Designing a nanobody against a fatty-acid–CoA ligase fragment

The target is a truncated long-chain-fatty-acid–CoA ligase from Carboxydothermus, and the binder is a nanobody of 120 residues.

Target sequence: MTPREIEDVFYEYAEVLDVAVVGINEPLATENAVAFVVLKDKAYVEKLLEFCRTKLPPRYIPKKIIPVDFIPKTKTGKVLFGELKEKAI

Starting nanobody: QVQLQESGGGLVQPGGSLRLSCAASGSSGTYLMAGWYRQTPGNQRELVATIKSNGATVYADSLKGRFTISRENAENTVYLQMNSLKPEDTAIYYCKYLFREPDGEPNHYWGQGTQVTVSS

Predicted complex (target, then binder):
Amino acid sequence: MTPREIEDVFYEYAEVLDVAVVGINEPLATENAVAFVVLKDKAYVEKLLEFCRTKLPPRYIPKKIIPVDFIPKTKTGKVLFGELKEKAI
Amino acid sequence: QVQLQESGGGLVQPGGSLRLSCAASGSSGTYLMAGWYRQTPGNQRELVATIKSNGATVYADSLKGRFTISRENAENTVYLQMNSLKPEDTAIYYCKYLFREPDGEPNHYWGQGTQVTVSS
Repeated sequence: MTPREIEDVFYEYAEVLDVAVVGINEPLATENAVAFVVLKDKAYVEKLLEFCRTKLPPRYIPKKIIPVDFIPKTKTGKVLFGELKEKAI
Repeated sequence: QVQLQESGGGLVQPGGSLRLSCAASGSSGTYLMAGWYRQTPGNQRELVATIKSNGATVYADSLKGRFTISRENAENTVYLQMNSLKPEDTAIYYCKYLFREPDGEPNHYWGQGTQVTVSS
């Protein structure tokens, strides 16, 4: 299961407005994955984790779910994964 | 290239209604989400509503059930029905689409914006 496939599961949760999943060591979509999420309300982080447990095999559930105000992107809208990987450490 | 066509904005009296639409064309990706955001001068864009591929919706709390988002899947068009409009709803309204492109990239697309003005 890839980080992009994990992101698509996060998008099924109504409160998720944006998400980026990064691995600490590439290429990785395992227990070392970290998810950065923009939520309508950051209080939903634990409910989002519970949702992930119903939708993902345990080994693909991100190690951390980090609520953020925005996900950094280029001017054309591409996610700046390099910046996110540095924040995941 | 994805292109977004927004329409339905304009001037309306308090208590009135408007229906915004946003049609996406040129995408070869998988639809994940669309929505509406709004912006007043000097402020950041704020969430109005989103709709997901599975039909799930979320709204900003300040709307108190006055707005309804819907999607026409066959036309790749999202609508925002705005009822009981108030002067504080005056803003530029932007539609946004998110597609998972065939190369795996999550691409975010923004419309040009449509002005909604609620005034006597």

The site on the target comprises a helix bearing R4, E7, D8, Y11 and E12, a loop and strand from A14 to D18, and further loops around K40 and from K73 to V79. Numbering is sequential along each chain and follows no antibody scheme. All structures and binding effects here are computed estimates that only experiments could confirm. Each variant is built from, and compared with, the best design so far, called the parent.

1. Problem: Characterise the predicted binding outcome of K to F at position 52, in CDR2. Solution: Greatly impaired binding. In the parent, K52 packs against target Y11 and hydrogen-bonds to the backbone of target Y11, Y13 and V16. The variant yields no reliable model of the complex. A bulky ring that cannot donate hydrogen bonds probably fits poorly among these backbone groups. The parent stays.

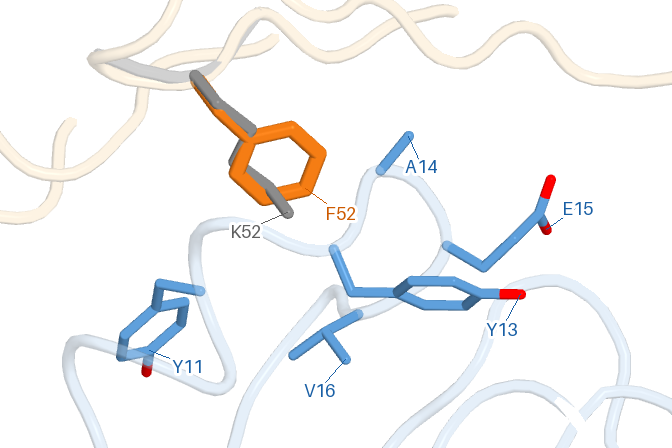
K to F at position 52, overlaid on the parent's pose near target Y11, Y13 and V16, with the old side chain gray, the new one orange and target residues blue. Each close-up shows one of several predicted models, with close polar atoms joined by dashes; some don't hold up in repeat predictions, and the text doesn't count them.

2. Problem: Is P to E at position 106, in CDR3, expected to increase affinity for the target? Solution: No; little change is expected. The proline only grazes the target. Glutamate hydrogen-bonds to target Y11 but lies near the like charges of target E7 and D18. Binder E105 gains a salt bridge with target K78, while binder R100 loses its bond to the target R4 backbone. Gains and costs seem to cancel, and the parent is kept.

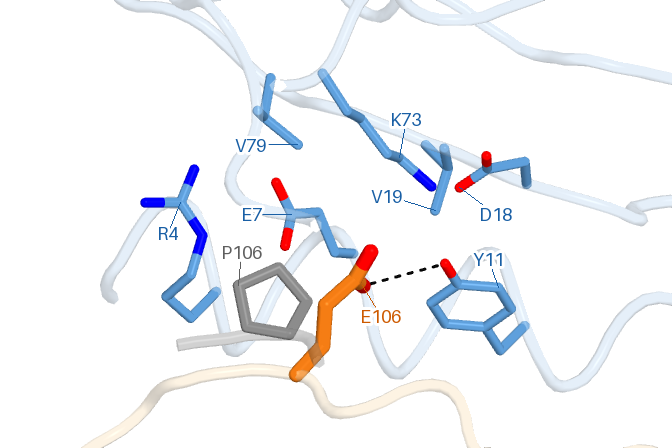
P to E at position 106, with target E7, Y11 and D18.

3. Problem: Does L to W at position 32, in CDR1, improve predicted recognition of the target? Solution: No, recognition worsens. Both side chains rest against target D8 and Y11. Binder V58 and H108 pick up contacts, but binder R100 loses its hold on target R4. The larger ring may disturb this neighbouring contact without reaching new partners itself. Leucine remains.

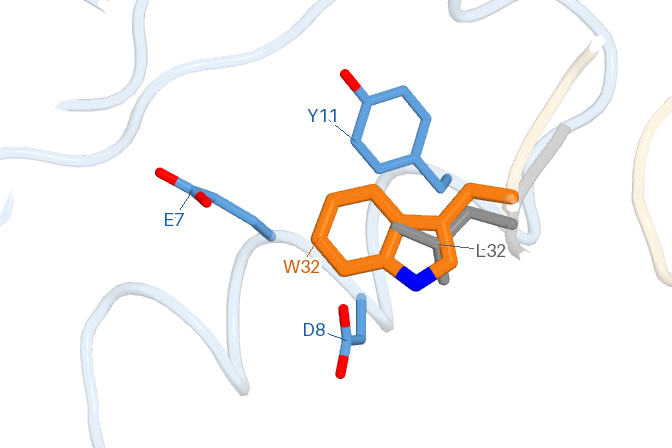
L to W at position 32, with target E7, D8 and Y11.

4. Problem: What binding outcome is computed for H to K at position 108, in CDR3? Solution: Impaired binding. Histidine hydrogen-bonds to target D18 and packs against target K73. Lysine keeps neither contact and brings a positive charge close to K73, which is probably unfavourable. Despite some new packing elsewhere, binder M33 leaves target L17 and binder N107 loses its bond to target K78. The substitution is dropped.

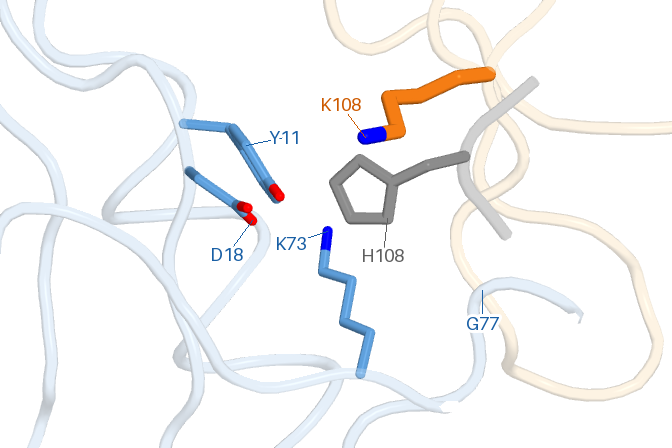
H to K at position 108, with target D18 and K73.

5. Problem: Is L to N at position 32 expected to raise affinity? Solution: No; a decrease is expected. Asparagine still lies against target Y11 and trades leucine's packing on target D8 for a hydrogen bond, while binder N107 loses its bond to target K78. The new polar contact apparently does not repay the loss of leucine's nonpolar surface. The parent stands.

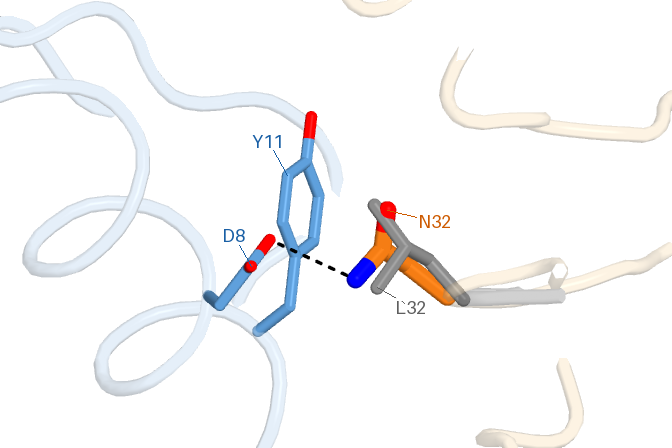
L to N at position 32, with target D8 and Y11.

6. Problem: Do M to F at position 33, in CDR1, and K to I at position 52 together improve modelled recognition? Solution: No, recognition worsens greatly. In the parent, M33 packs against target Y11 and L17, and K52 bonds to the target backbone nearby. With stiffer hydrophobic residues at both positions, no dependable binding arrangement emerges. This variant alone cannot apportion the blame, and neither substitution is kept.

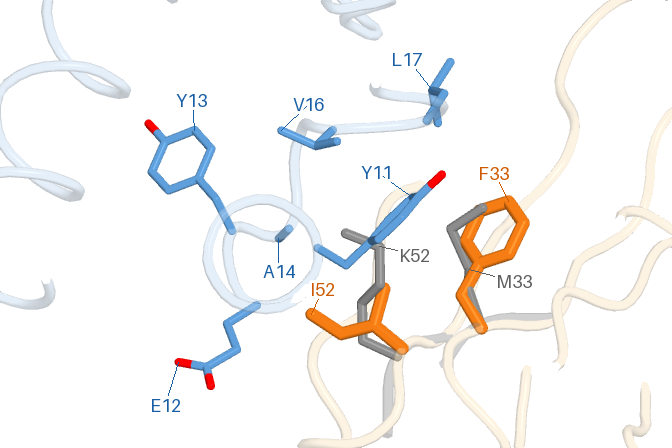
M to F at position 33 and K to I at position 52, overlaid on the parent's pose near target Y11, V16 and L17.

7. Problem: Characterise the predicted effect on binding of L to P at position 32. Solution: Impaired binding. Proline makes only glancing contact with target D8 and Y11, where leucine packs. Binder H108 gains a backbone hydrogen bond with target G77, but binder R100 loses its bond to target R4. Proline seems too short to cover this surface and may also constrain the loop. Leucine is retained.

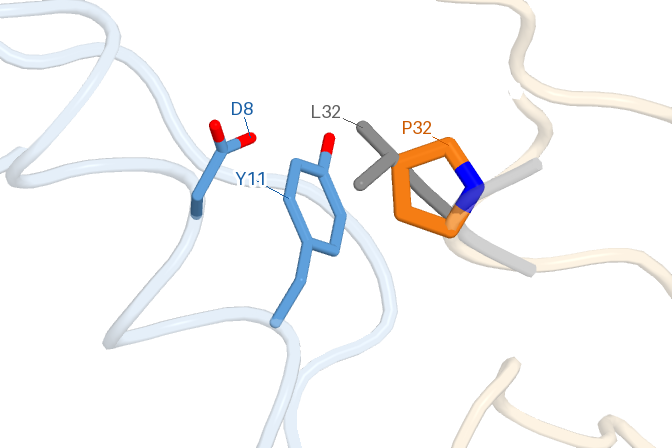
L to P at position 32, with target D8 and Y11.

8. Problem: Is K to I at position 52, on its own, expected to increase affinity? Solution: No; a large decrease is expected. Isoleucine cannot make lysine's hydrogen bonds to the target backbone, and the complex cannot be modelled with confidence. As with phenylalanine, nonpolar bulk probably suits this spot poorly. This substitution could by itself account for variant 6, so the effect of F33 remains unknown. The parent stays.

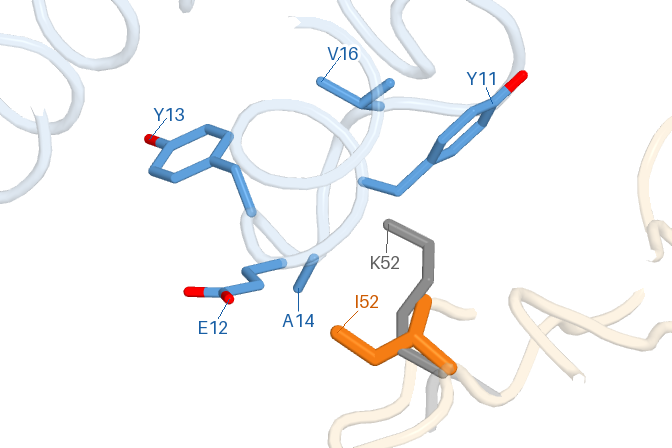
K to I at position 52, overlaid on the parent's pose near target Y11, Y13 and V16.

9. Problem: Does N to D at position 54, in CDR2, improve computed recognition? Solution: No, recognition worsens. Asparagine hydrogen-bonds to the backbone of target E12, whereas aspartate hardly reaches that residue. The likely reason is that aspartate lacks the amide's hydrogen-bond donor and brings negative charge toward an acidic helix. New packing of binder V58 against target A14 and E15 does not compensate, and asparagine is kept.

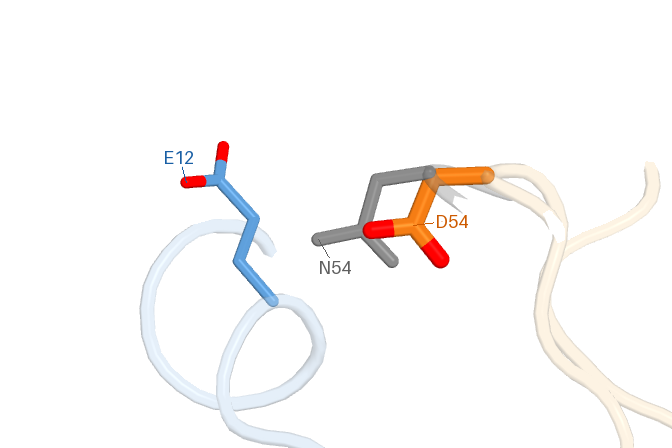
N to D at position 54, with target E12.

10. Problem: What binding outcome is predicted for H to V at position 108? Solution: Impaired binding. Valine merely brushes target K73 and G77 and cannot make histidine's hydrogen bond to target D18. Binder N107 also loses its bond to target K78. Both replacements for histidine give up the D18 bond, suggesting that it matters. The parent is unchanged.

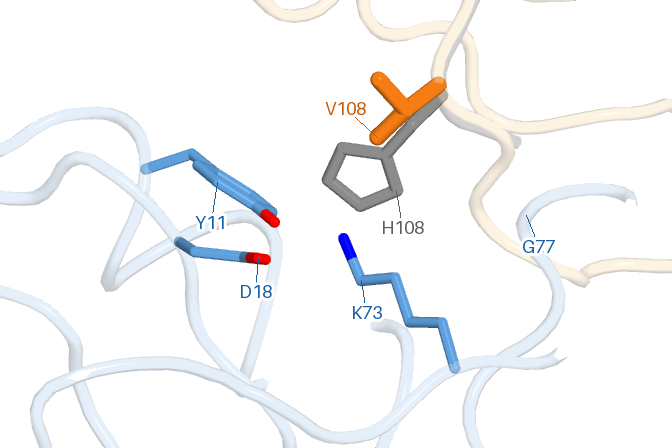
H to V at position 108, with target D18, K73 and G77.

11. Problem: Are M to R at position 33 and Y to S at position 59, in CDR2, expected to increase affinity? Solution: No; a large decrease is expected. The parent's M33 lies against target Y11 and L17, and its Y59 backbone hydrogen-bonds to target K40. The variant has no trustworthy placement on the target. Arginine may suit that hydrophobic patch badly, or tyrosine may support the nanobody's own structure, but the two effects cannot be separated. Both substitutions are discarded.

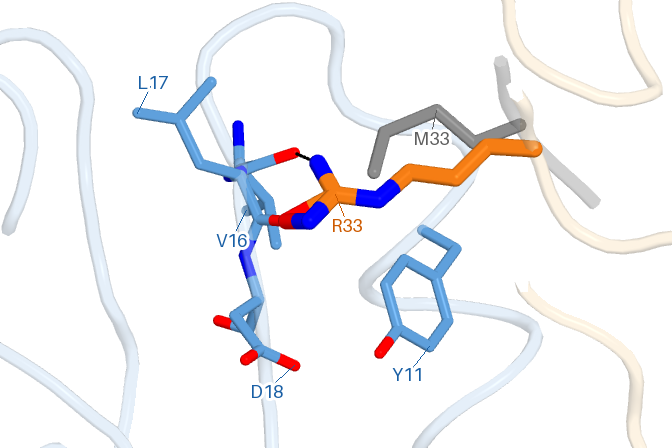
M to R at position 33, with target Y11, V16, L17 and D18.

12. Problem: Does V to A at position 58, in CDR2, improve predicted recognition? Solution: Yes, recognition improves. Valine packs against target K40, while alanine sits against target A14. Binder K52 also gains packing with A14, and binder N54 with target E12. The smaller side chain may let CDR2 settle closer, outweighing the lost contacts of binder N107 with target K78 and binder H108 with target K73. This variant becomes the parent.

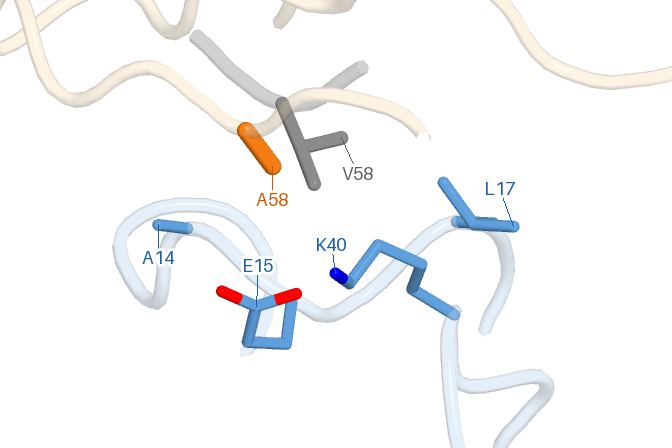
V to A at position 58, with target A14, E15 and K40.

13. Problem: Characterise the computed binding outcome of E to D at position 105, in CDR3. Solution: Essentially unchanged binding. Glutamate only skims target K78, whereas aspartate packs against it and forms a salt bridge. Such a pair may be worth little if water solvates both charges about as well when they are apart. The parent keeps its glutamate.

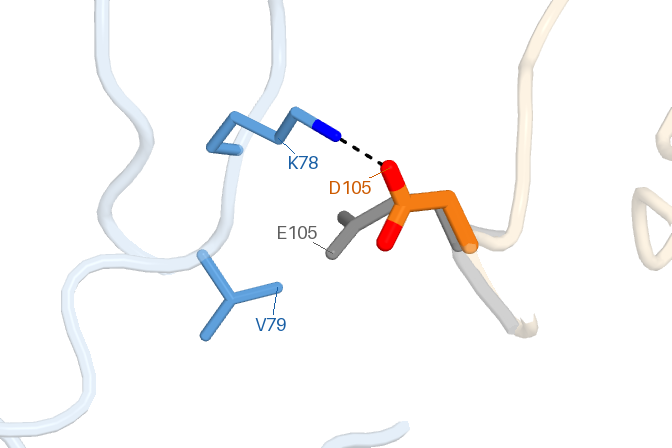
E to D at position 105, with target K78 and V79.

14. Problem: Are K to A at position 52 and N to L at position 107, in CDR3, expected to increase affinity? Solution: Yes, an increase is expected. A52 gives up lysine's bonds to the target backbone and packs against target E12. L107 rests on target G77, where asparagine has no consistent contact in this parent. Binder T50 now hydrogen-bonds to the target A14 backbone, binder A58 reaches target E15 and binder H108 bonds to target D18, although binder A56 leaves A14. Unlike phenylalanine or isoleucine, alanine may leave room for CDR2 to make alternative contacts. Neither substitution can be credited alone, and both pass into the new parent.

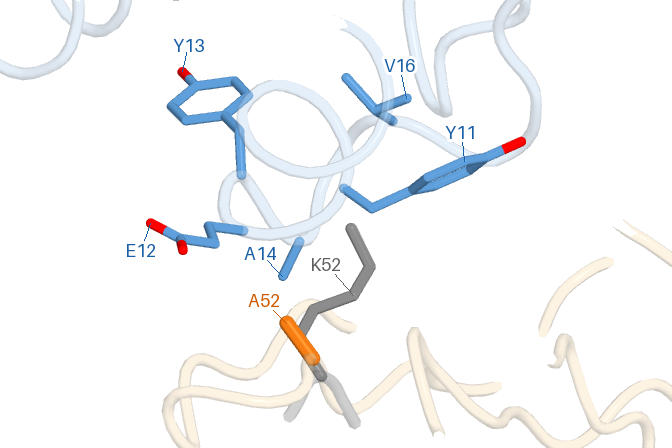
K to A at position 52, with target Y11, E12 and A14.

15. Problem: Does P to A at position 106 improve modelled recognition? Solution: Yes, recognition improves. Proline lightly touches target E7, and alanine just as lightly touches target G77, so the contacts do not explain the gain. Removing proline may relax CDR3 without adding the charge that glutamate brings in variant 2. This variant is the new parent.

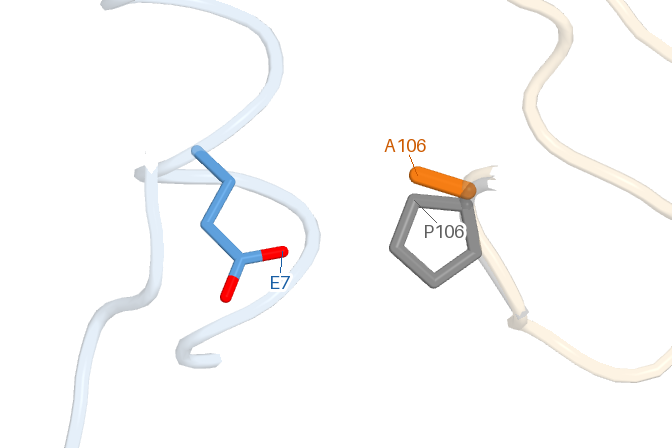
P to A at position 106, with target E7.

16. Problem: What binding outcome is predicted for L to Y at position 98, in CDR3? Solution: Impaired binding. Both residues pack against target Y11, but with tyrosine present, binder H108 loses its hydrogen bonds to target D18 and K73. The larger ring plausibly crowds the histidine out of position. Leucine stays.

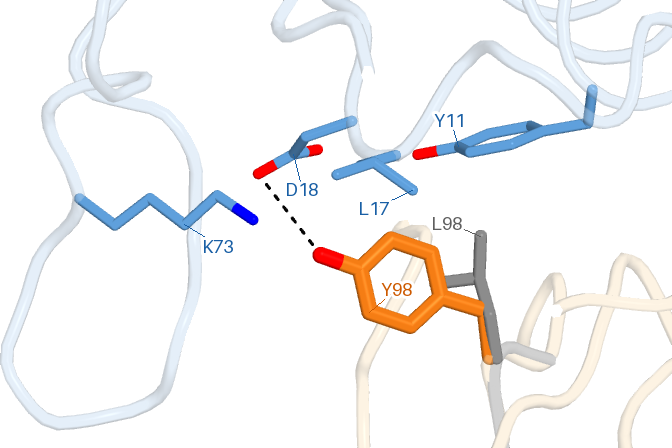
L to Y at position 98, with target Y11, D18 and K73.

17. Problem: Are L to R at position 32 and A to R at position 52 expected to raise affinity? Solution: No; a decrease is expected. Like leucine, R32 packs against target D8 and Y11, and it forms no salt bridge. R52 exchanges alanine's contact with target E12 for hydrogen bonds to the backbone of target Y11, A14 and V16. However, binder T50 loses its bond to A14, binder A58 leaves target E15, and binder M33 shifts from target Y11 to L17. The new bonds seem to displace existing contacts, but either substitution could cause the decline. Neither is kept.

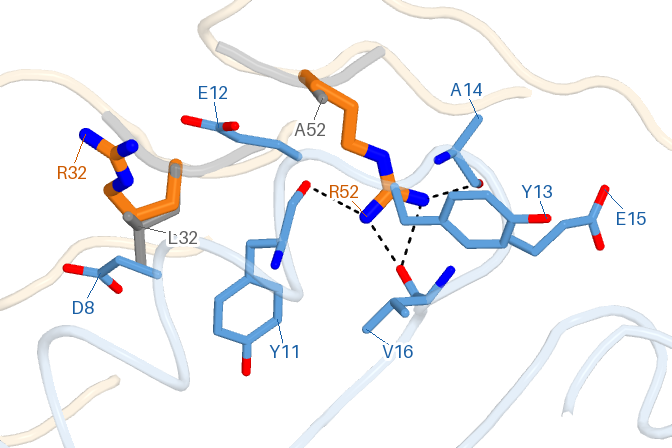
L to R at position 32 and A to R at position 52, with target D8, Y11, A14 and V16.

18. Problem: Does E to D at position 105 improve predicted recognition in the present parent? Solution: No; recognition is about the same. Glutamate now packs against target K78, and aspartate keeps that contact while adding a salt bridge. As in variant 13, the charge pair brings no clear benefit, so glutamate remains.

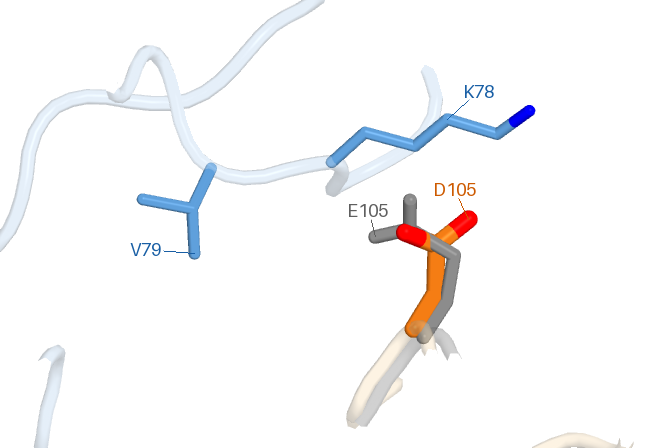
E to D at position 105 in the updated parent, with target K78 and V79.

19. Problem: Characterise the computed binding outcome of R to Y at position 100, in CDR3. Solution: Greatly impaired binding. Arginine forms salt bridges with target E7 and D8. Despite their like charges, it also packs against target R4 and hydrogen-bonds to its backbone. With tyrosine, no credible complex is obtained, probably because a neutral ring cannot replace this charged anchor. The parent is retained.

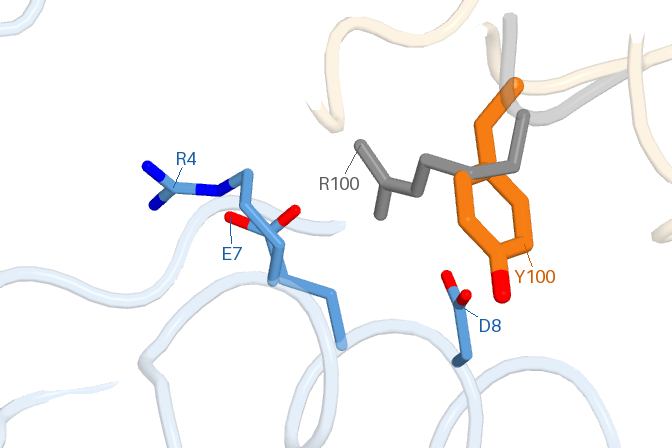
R to Y at position 100, overlaid on the parent's pose near target R4, E7 and D8.

The best design overall is variant 15, which carries K to A at position 52, V to A at position 58, P to A at position 106 and N to L at position 107. Its interface is modelled with confidence, and it is predicted to bind far better than the starting nanobody.

Final nanobody: QVQLQESGGGLVQPGGSLRLSCAASGSSGTYLMAGWYRQTPGNQRELVATIASNGATAYADSLKGRFTISRENAENTVYLQMNSLKPEDTAIYYCKYLFREPDGEALHYWGQGTQVTVSS

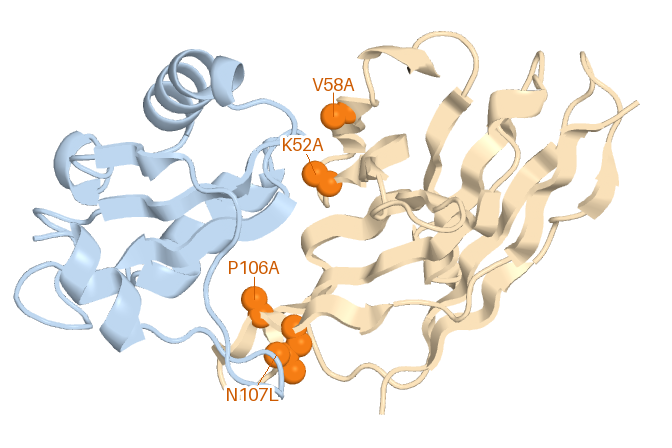
The final complex, with the target pale blue, the binder pale orange and side chains that differ from the start shown as orange spheres.

Against this target, the predictions favour arginine at binder position 100 to meet the helix's acidic E7 and D8. Around target Y11 they favour medium-sized hydrophobic side chains, with leucine at 32 and 98 preferred to every replacement tried. Methionine at 33 joins this patch, though it is never varied alone. Asparagine at 54 and histidine at 108 supply hydrogen bonds to the target E12 backbone and target D18, respectively. Binder L47, Y59 and D61 hold target K40 in the model, but their individual importance is untested.

The predictions also favour small side chains: alanine at 58 and 106, and alanine at 52 when paired with leucine at 107. They disfavour bulky hydrophobic residues at 52, large rings at 32, 98 and 100, negative charge at 54, and positive charge at 108 beside target K73. An added salt bridge to target K78 brings no clear predicted gain, so a new contact is best judged together with its effect on the rest of the interface.